# Mutating a nanobody against a bacterial NIPSNAP domain-containing protein

The target is a NIPSNAP domain-containing protein from bacteria.

Target sequence: MISVHIRYEIDPEQTADFEEYGRRWIALINRFGGTHHGYFLPSEGDSDVAYAVFSFPSLAEYEQYRIDSTTDPECQEAFELARRTGCIKRYERRFLRPVL

Starting nanobody, numbered sequentially along the chain: QWQLVESGGGLVQAGGSLRLSCTASGFTVSTNDMGWYRQTAGNEREWVAFIFSSGSLRYADSVKGRFTISRDNAKNTVYLQMNSLKPEDTAVYYCATLEDPPPGPRLYWGQGTPVTVSS

All structures and binding effects described here are computed, and would need experiments to confirm them.

## F52K

The short version for F52K, in CDR2: worse predicted binding. The binder's Phe52 rests against the target's Glu63 and Ile67. Lysine could in principle pair with the glutamate, but the mutant has no reliable modelled pose, which suggests that a flexible, charged chain cannot replace the ring.

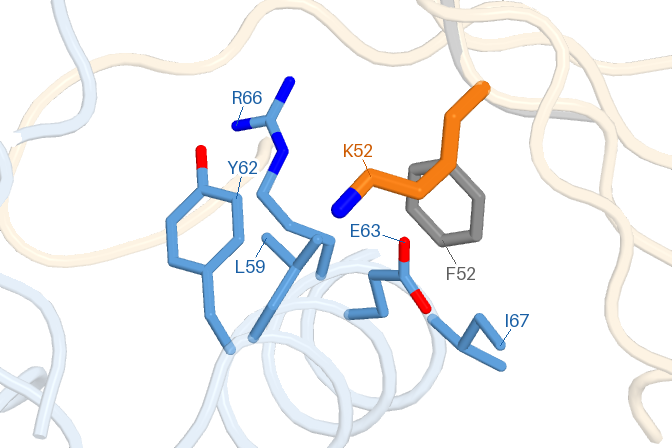
F52K near target Glu63, Arg66 and Ile67, with the old side chain gray, the new one orange and target residues blue. These views use one predicted model apiece and draw its polar contacts as dashes; the text counts only contacts that most of the models share.

## F52Y

With F52Y, the predicted association deteriorates sharply. Tyrosine keeps the ring that meets target Glu63 and Ile67 and adds only a hydroxyl, yet no convincing pose emerges. The hydroxyl may be hard to accommodate, though there are no contacts to confirm this.

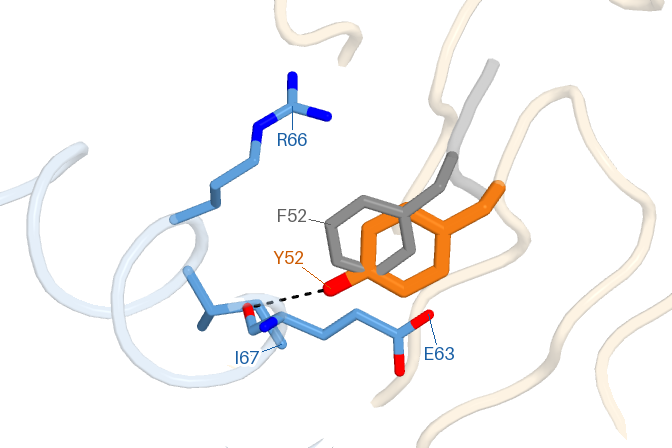
F52Y beside target Glu63, Arg66 and Ile67.

## D33N and P105G

The complex bearing D33N in CDR1 and P105G in CDR3 is predicted to be looser than the starting one. The binder sits differently, and neutral Asn33 only grazes target Arg66, where Asp33 forms a salt bridge. Position 105 trades faint contact with target Phe79 and Ala82 for faint contact with Tyr91 and Arg93. Either mutation could be responsible.

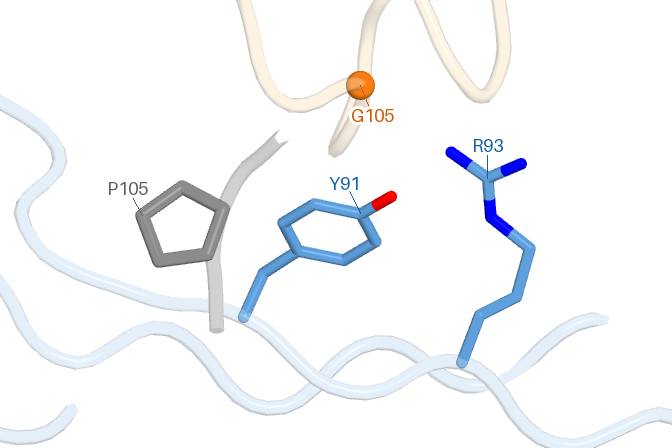
P105G with target Tyr91 and Arg93, the old binder overlaid on the new pose.

## S56N and P101F

The mutant with S56N in CDR2 and P101F in CDR3 is expected to bind better, and becomes the working design. Asn56 keeps serine's hydrogen bond to target Glu63 and adds packing against it. Where Pro101 only brushes target Tyr91, Phe101 lies against Phe79 and Ala82, a nonpolar patch suited to an aromatic ring.

The pose also shifts. Binder Ser54 gains a hydrogen bond to target Glu63 and binder Pro102 reaches target Ile6, while framework Tyr37 loses contacts. Neither mutation can be credited alone.

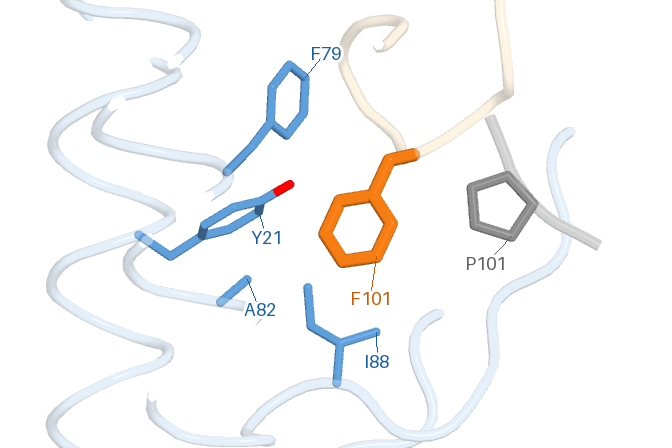
P101F with target Tyr21, Phe79, Ala82 and Ile88, the old binder overlaid on the new pose.

## E99R

When it comes to E99R, in CDR3, predicted binding stays about where it is. Glu99 pairs with target Arg66 and Arg93 in the starting design, but has no stable partner in the working design. Arg99 finds none either, which may explain why reversing the charge matters so little. Glu99 stays.

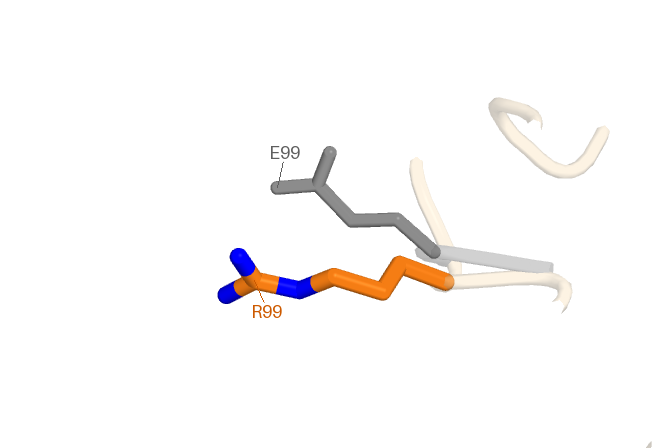
E99R, with no target residue near enough to draw.

## L107F

For L107F, in CDR3, the prediction is weaker binding. Leucine and phenylalanine both lean on target Thr70, and the mutant even gains contacts elsewhere, including a hydrogen bond from binder Tyr37 to the backbone of target Ile67. The contacts do not explain this result.

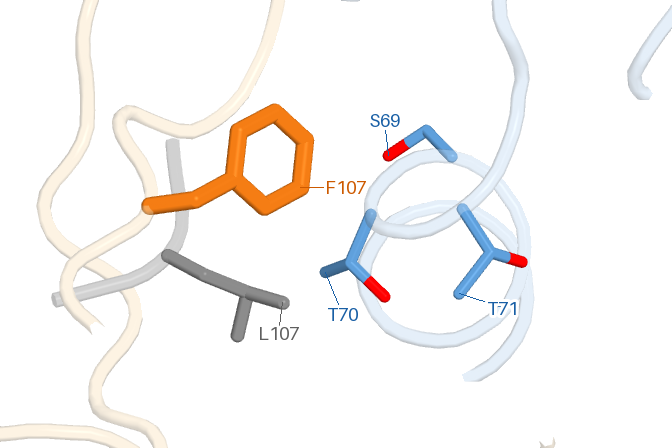
L107F beside target Ser69, Thr70 and Thr71.

## D33W and P105L

With D33W and P105L, the modelled association deteriorates greatly. In the working design both positions engage target Arg66, Asp33 through a salt bridge and Pro105 through packing. The mutant cannot be placed reliably. Lost charge and added bulk are plausible causes, but the two mutations cannot be separated.

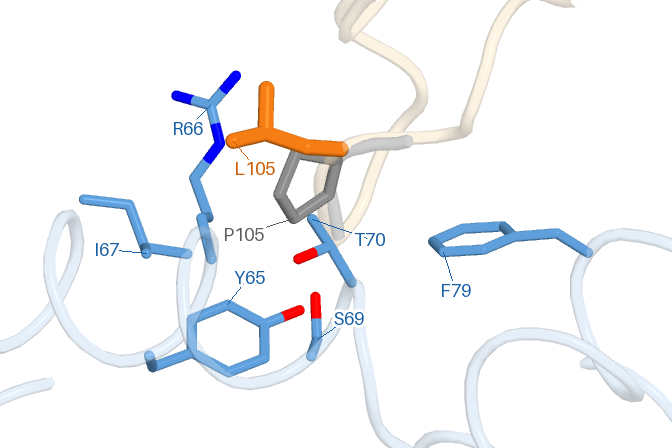
P105L among target Tyr65, Arg66, Thr70 and Phe79.

## L98Q

The complex carrying L98Q, in CDR3, is predicted to be much looser. Leu98 lies against target Arg66 and hydrogen-bonds to it through the backbone. Glutamine could offer the same backbone bond, yet yields no dependable pose, so the nonpolar side chain probably matters.

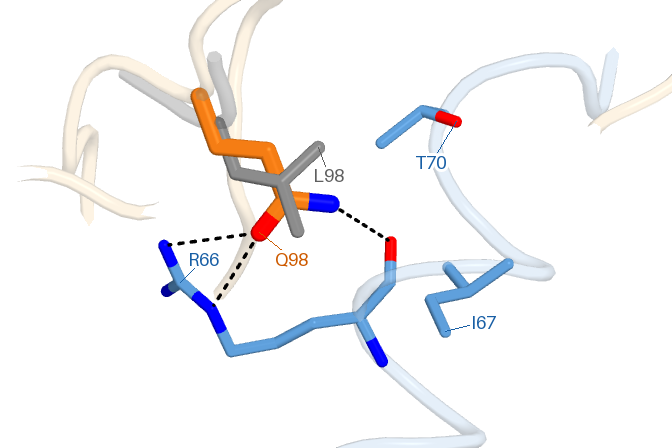
L98Q beside target Arg66, Ile67 and Thr70.

## F52R and P105I

Together, F52R and P105I are expected to leave the nanobody far less able to bind. Arg52 forms a salt bridge with target Glu63, and Ile105 contacts target Arg66 and Thr70. However, the Phe52 packing disappears, along with the binder's Asp33 salt bridge and the hydrogen bonds from Ser54 and Asn56. The new contacts apparently fail to repay those losses.

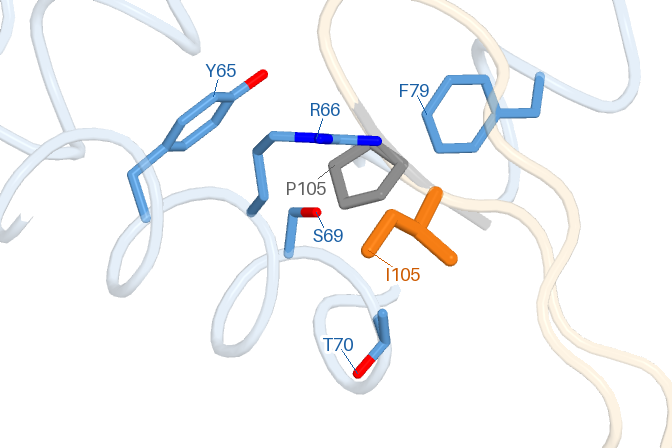
P105I among target Tyr65, Arg66, Thr70 and Phe79.

## F52T

As for F52T, computed binding gets worse. The small threonine makes no lasting contact where the ring covers target Glu63 and Ile67, and binder Ser54 and Asn56 lose their hydrogen bonds to that glutamate. Phe52 may therefore help position its CDR2 neighbors as well as supplying packing.

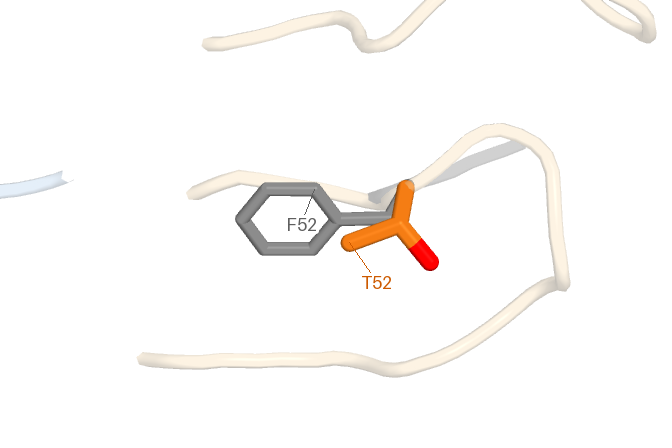
F52T, the old binder overlaid on the new pose, with no target residue near enough to draw.

## L98I

In brief, L98I is predicted to weaken binding. Isoleucine retains leucine's backbone bond and packing with target Arg66, and also reaches Thr70. Farther along CDR3, though, Pro102 and Gly104 lose backbone hydrogen bonds to target Tyr8 and Tyr65. Branching closer to the backbone may disturb the loop, so shape seems to count alongside nonpolar character.

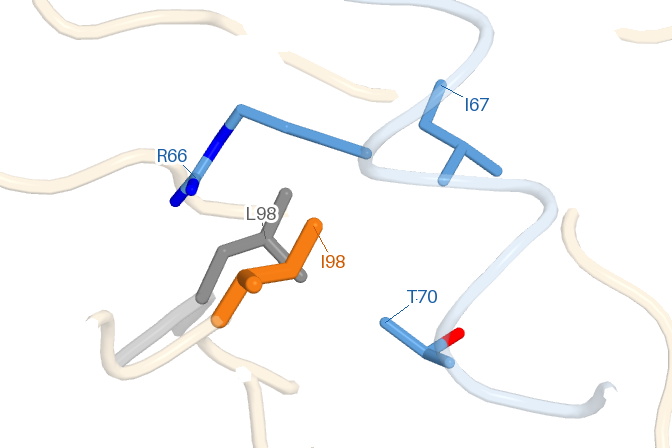
L98I beside target Arg66, Ile67 and Thr70.

## P103I

With P103I, in CDR3, the modelled association weakens. Pro103 nestles among the target's aromatic Tyr21, Trp25 and Phe54, with a backbone hydrogen bond to Tyr65. Ile103 instead touches target Ile6 and bonds to Tyr21, while binder Pro102 loses its backbone bonds and Phe101 leaves target Phe79. Proline's compact, rigid ring probably both fits the aromatic cluster and shapes the loop.

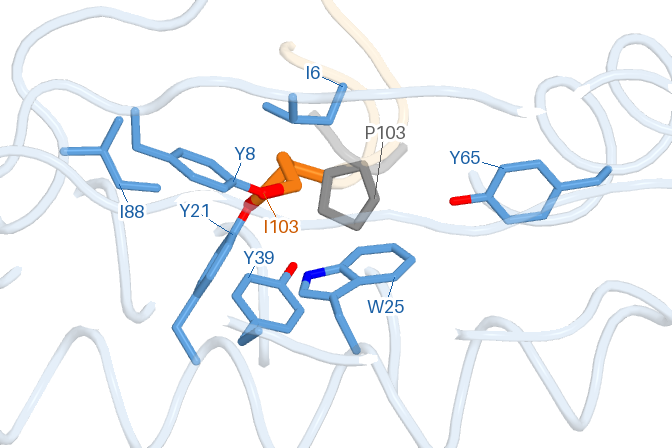
P103I among target Ile6, Tyr8, Tyr21, Trp25 and Tyr65.

## N56K and R58Q

The complex with N56K and R58Q, both in CDR2, is computed to be looser. Lys56 replaces asparagine's hydrogen bond and packing at target Glu63 with a salt bridge. Gln58 still bonds to target Gln64, but lacks arginine's bond to the Ala60 backbone and its packing on Gln64 and Ile67. Binder Ser54 and Leu98 also lose hydrogen bonds. The cost could come from either mutation.

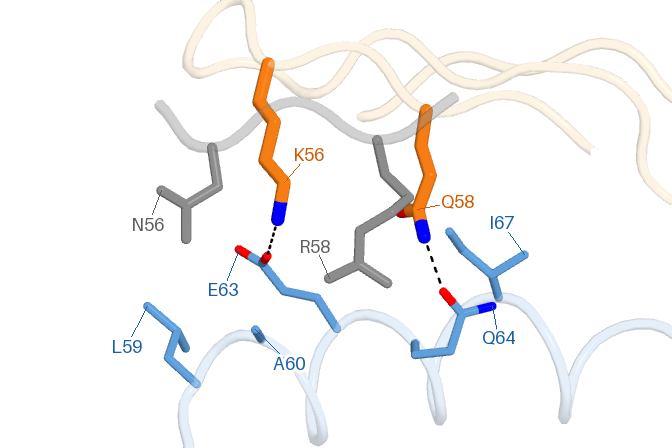
N56K and R58Q near target Ala60, Glu63, Gln64 and Ile67.

## P105A

The P105A mutant is expected to bind better, and becomes the working design. Pro105 presses on target Arg66, whereas alanine only skims Arg66, Ser69 and Thr70. Binder Tyr37 and Arg58 lose contacts too, so the contacts do not account for the gain. Perhaps removing proline's constraint lets CDR3 settle more comfortably.

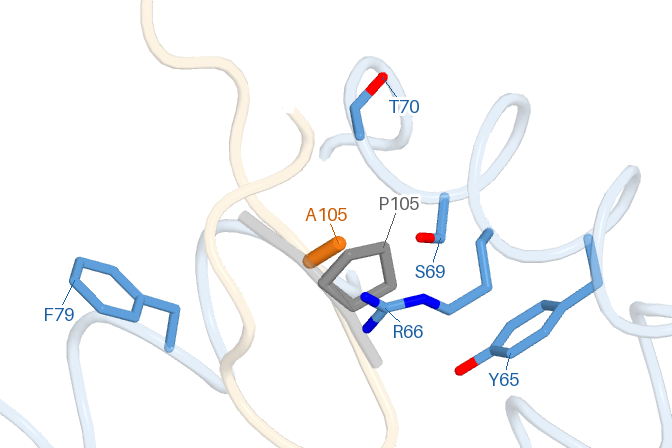
P105A near target Arg66, Ser69, Thr70 and Phe79.

## R106S

Turning to R106S, in CDR3, predicted binding improves, and the mutation joins the working design. Serine keeps arginine's contact with target Phe79 and adds a hydrogen bond to Gln76. Binder Glu99 now meets target Phe79 and forms a salt bridge with Arg83. Removing a long, positive side chain may ease the approach to that target arginine.

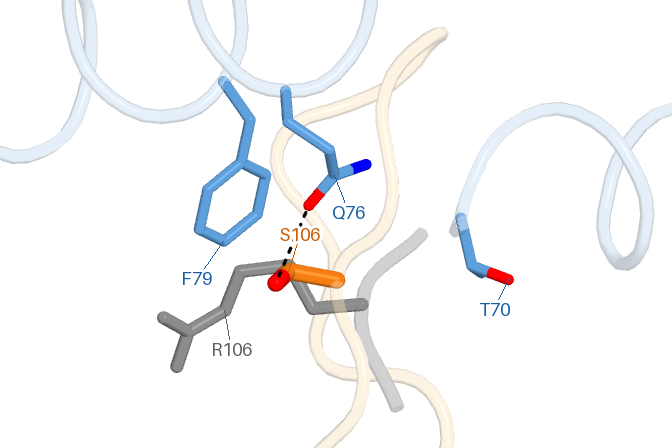
R106S beside target Thr70, Gln76 and Phe79.

## A105G

The short version for A105G: weaker predicted binding. In the working design, Ala105 now hydrogen-bonds through its backbone to target Gln76. Glycine does the same, so the contacts offer no clear cause. Alanine may strike a balance between proline's rigidity and glycine's flexibility.

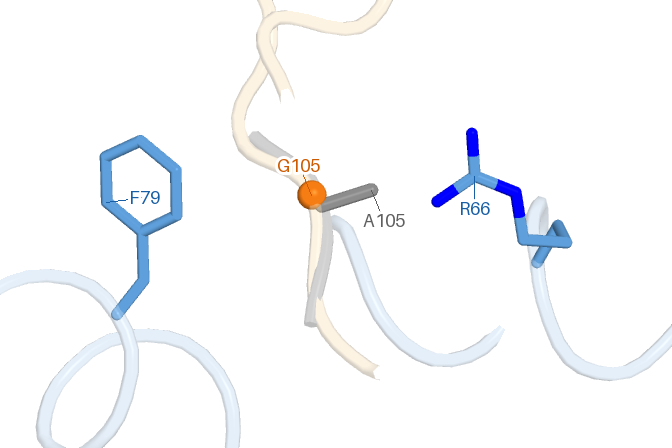
A105G with target Arg66 and Phe79.

## F101Y

With F101Y, the modelled association holds about steady. Both residues pack against target Phe79, Ala82, Arg83 and Ile88, with a backbone hydrogen bond to Tyr21. The added hydroxyl gains no new partner and appears to be tolerated here, unlike at binder position 52. Phe101 stays.

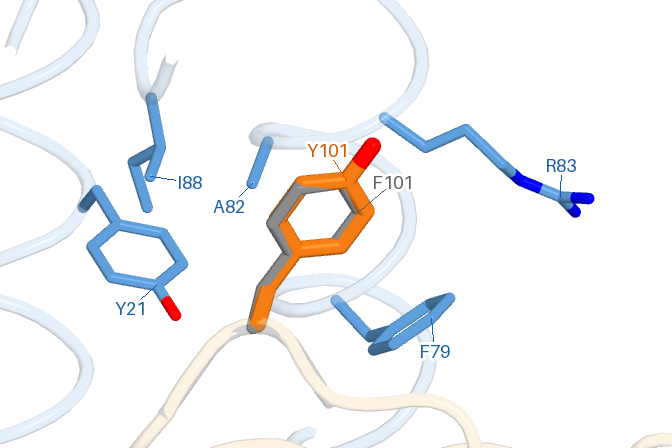
F101Y among target Tyr21, Phe79, Ala82, Arg83 and Ile88.

## The final design: S56N, P101F, P105A and R106S

The best design carries these four mutations and is predicted to bind far better than the starting nanobody, with a confidently modelled interface.

Final sequence: QWQLVESGGGLVQAGGSLRLSCTASGFTVSTNDMGWYRQTAGNEREWVAFIFSSGNLRYADSVKGRFTISRDNAKNTVYLQMNSLKPEDTAVYYCATLEDFPPGASLYWGQGTPVTVSS

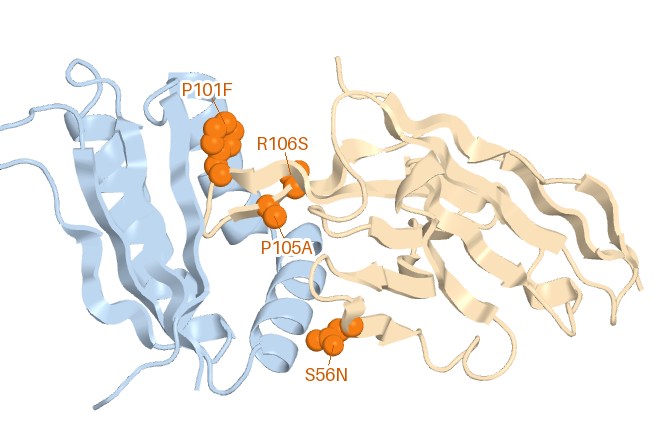
The final complex, with the target pale blue, the binder pale orange and the side chains changed from the start as orange spheres.

## What this target wants from a binder

Along the target helix bearing Glu63, Gln64, Arg66 and Ile67, the predictions favor nonpolar packing combined with specific polar partners. Binder Trp47, Phe50 and Phe52 cover the isoleucine, Ser54 and Asn56 hydrogen-bond to the glutamate, and Arg58 engages the glutamine. Target Arg66 takes salt bridges from binder Asp33 and Asp100, and packing from Leu98.

In CDR3, they favor an aromatic ring at 101 against the target's Phe79 patch, followed by Pro102 against the target's strands and Pro103 in its aromatic cluster. Small residues do best just beyond: alanine at 105 and a hydrogen-bonding serine at 106, both facing target Gln76.

The predictions argue against replacing binder Phe52, Leu98 or Pro103, and against phenylalanine at 107 or glycine at 105. Replacing Asp33 or Arg58, or adding bulk at 105, also looks risky, although that evidence comes only from paired mutations. A new salt bridge or extra contact does not by itself improve predicted binding, so judge each mutation by what the rest of the interface keeps.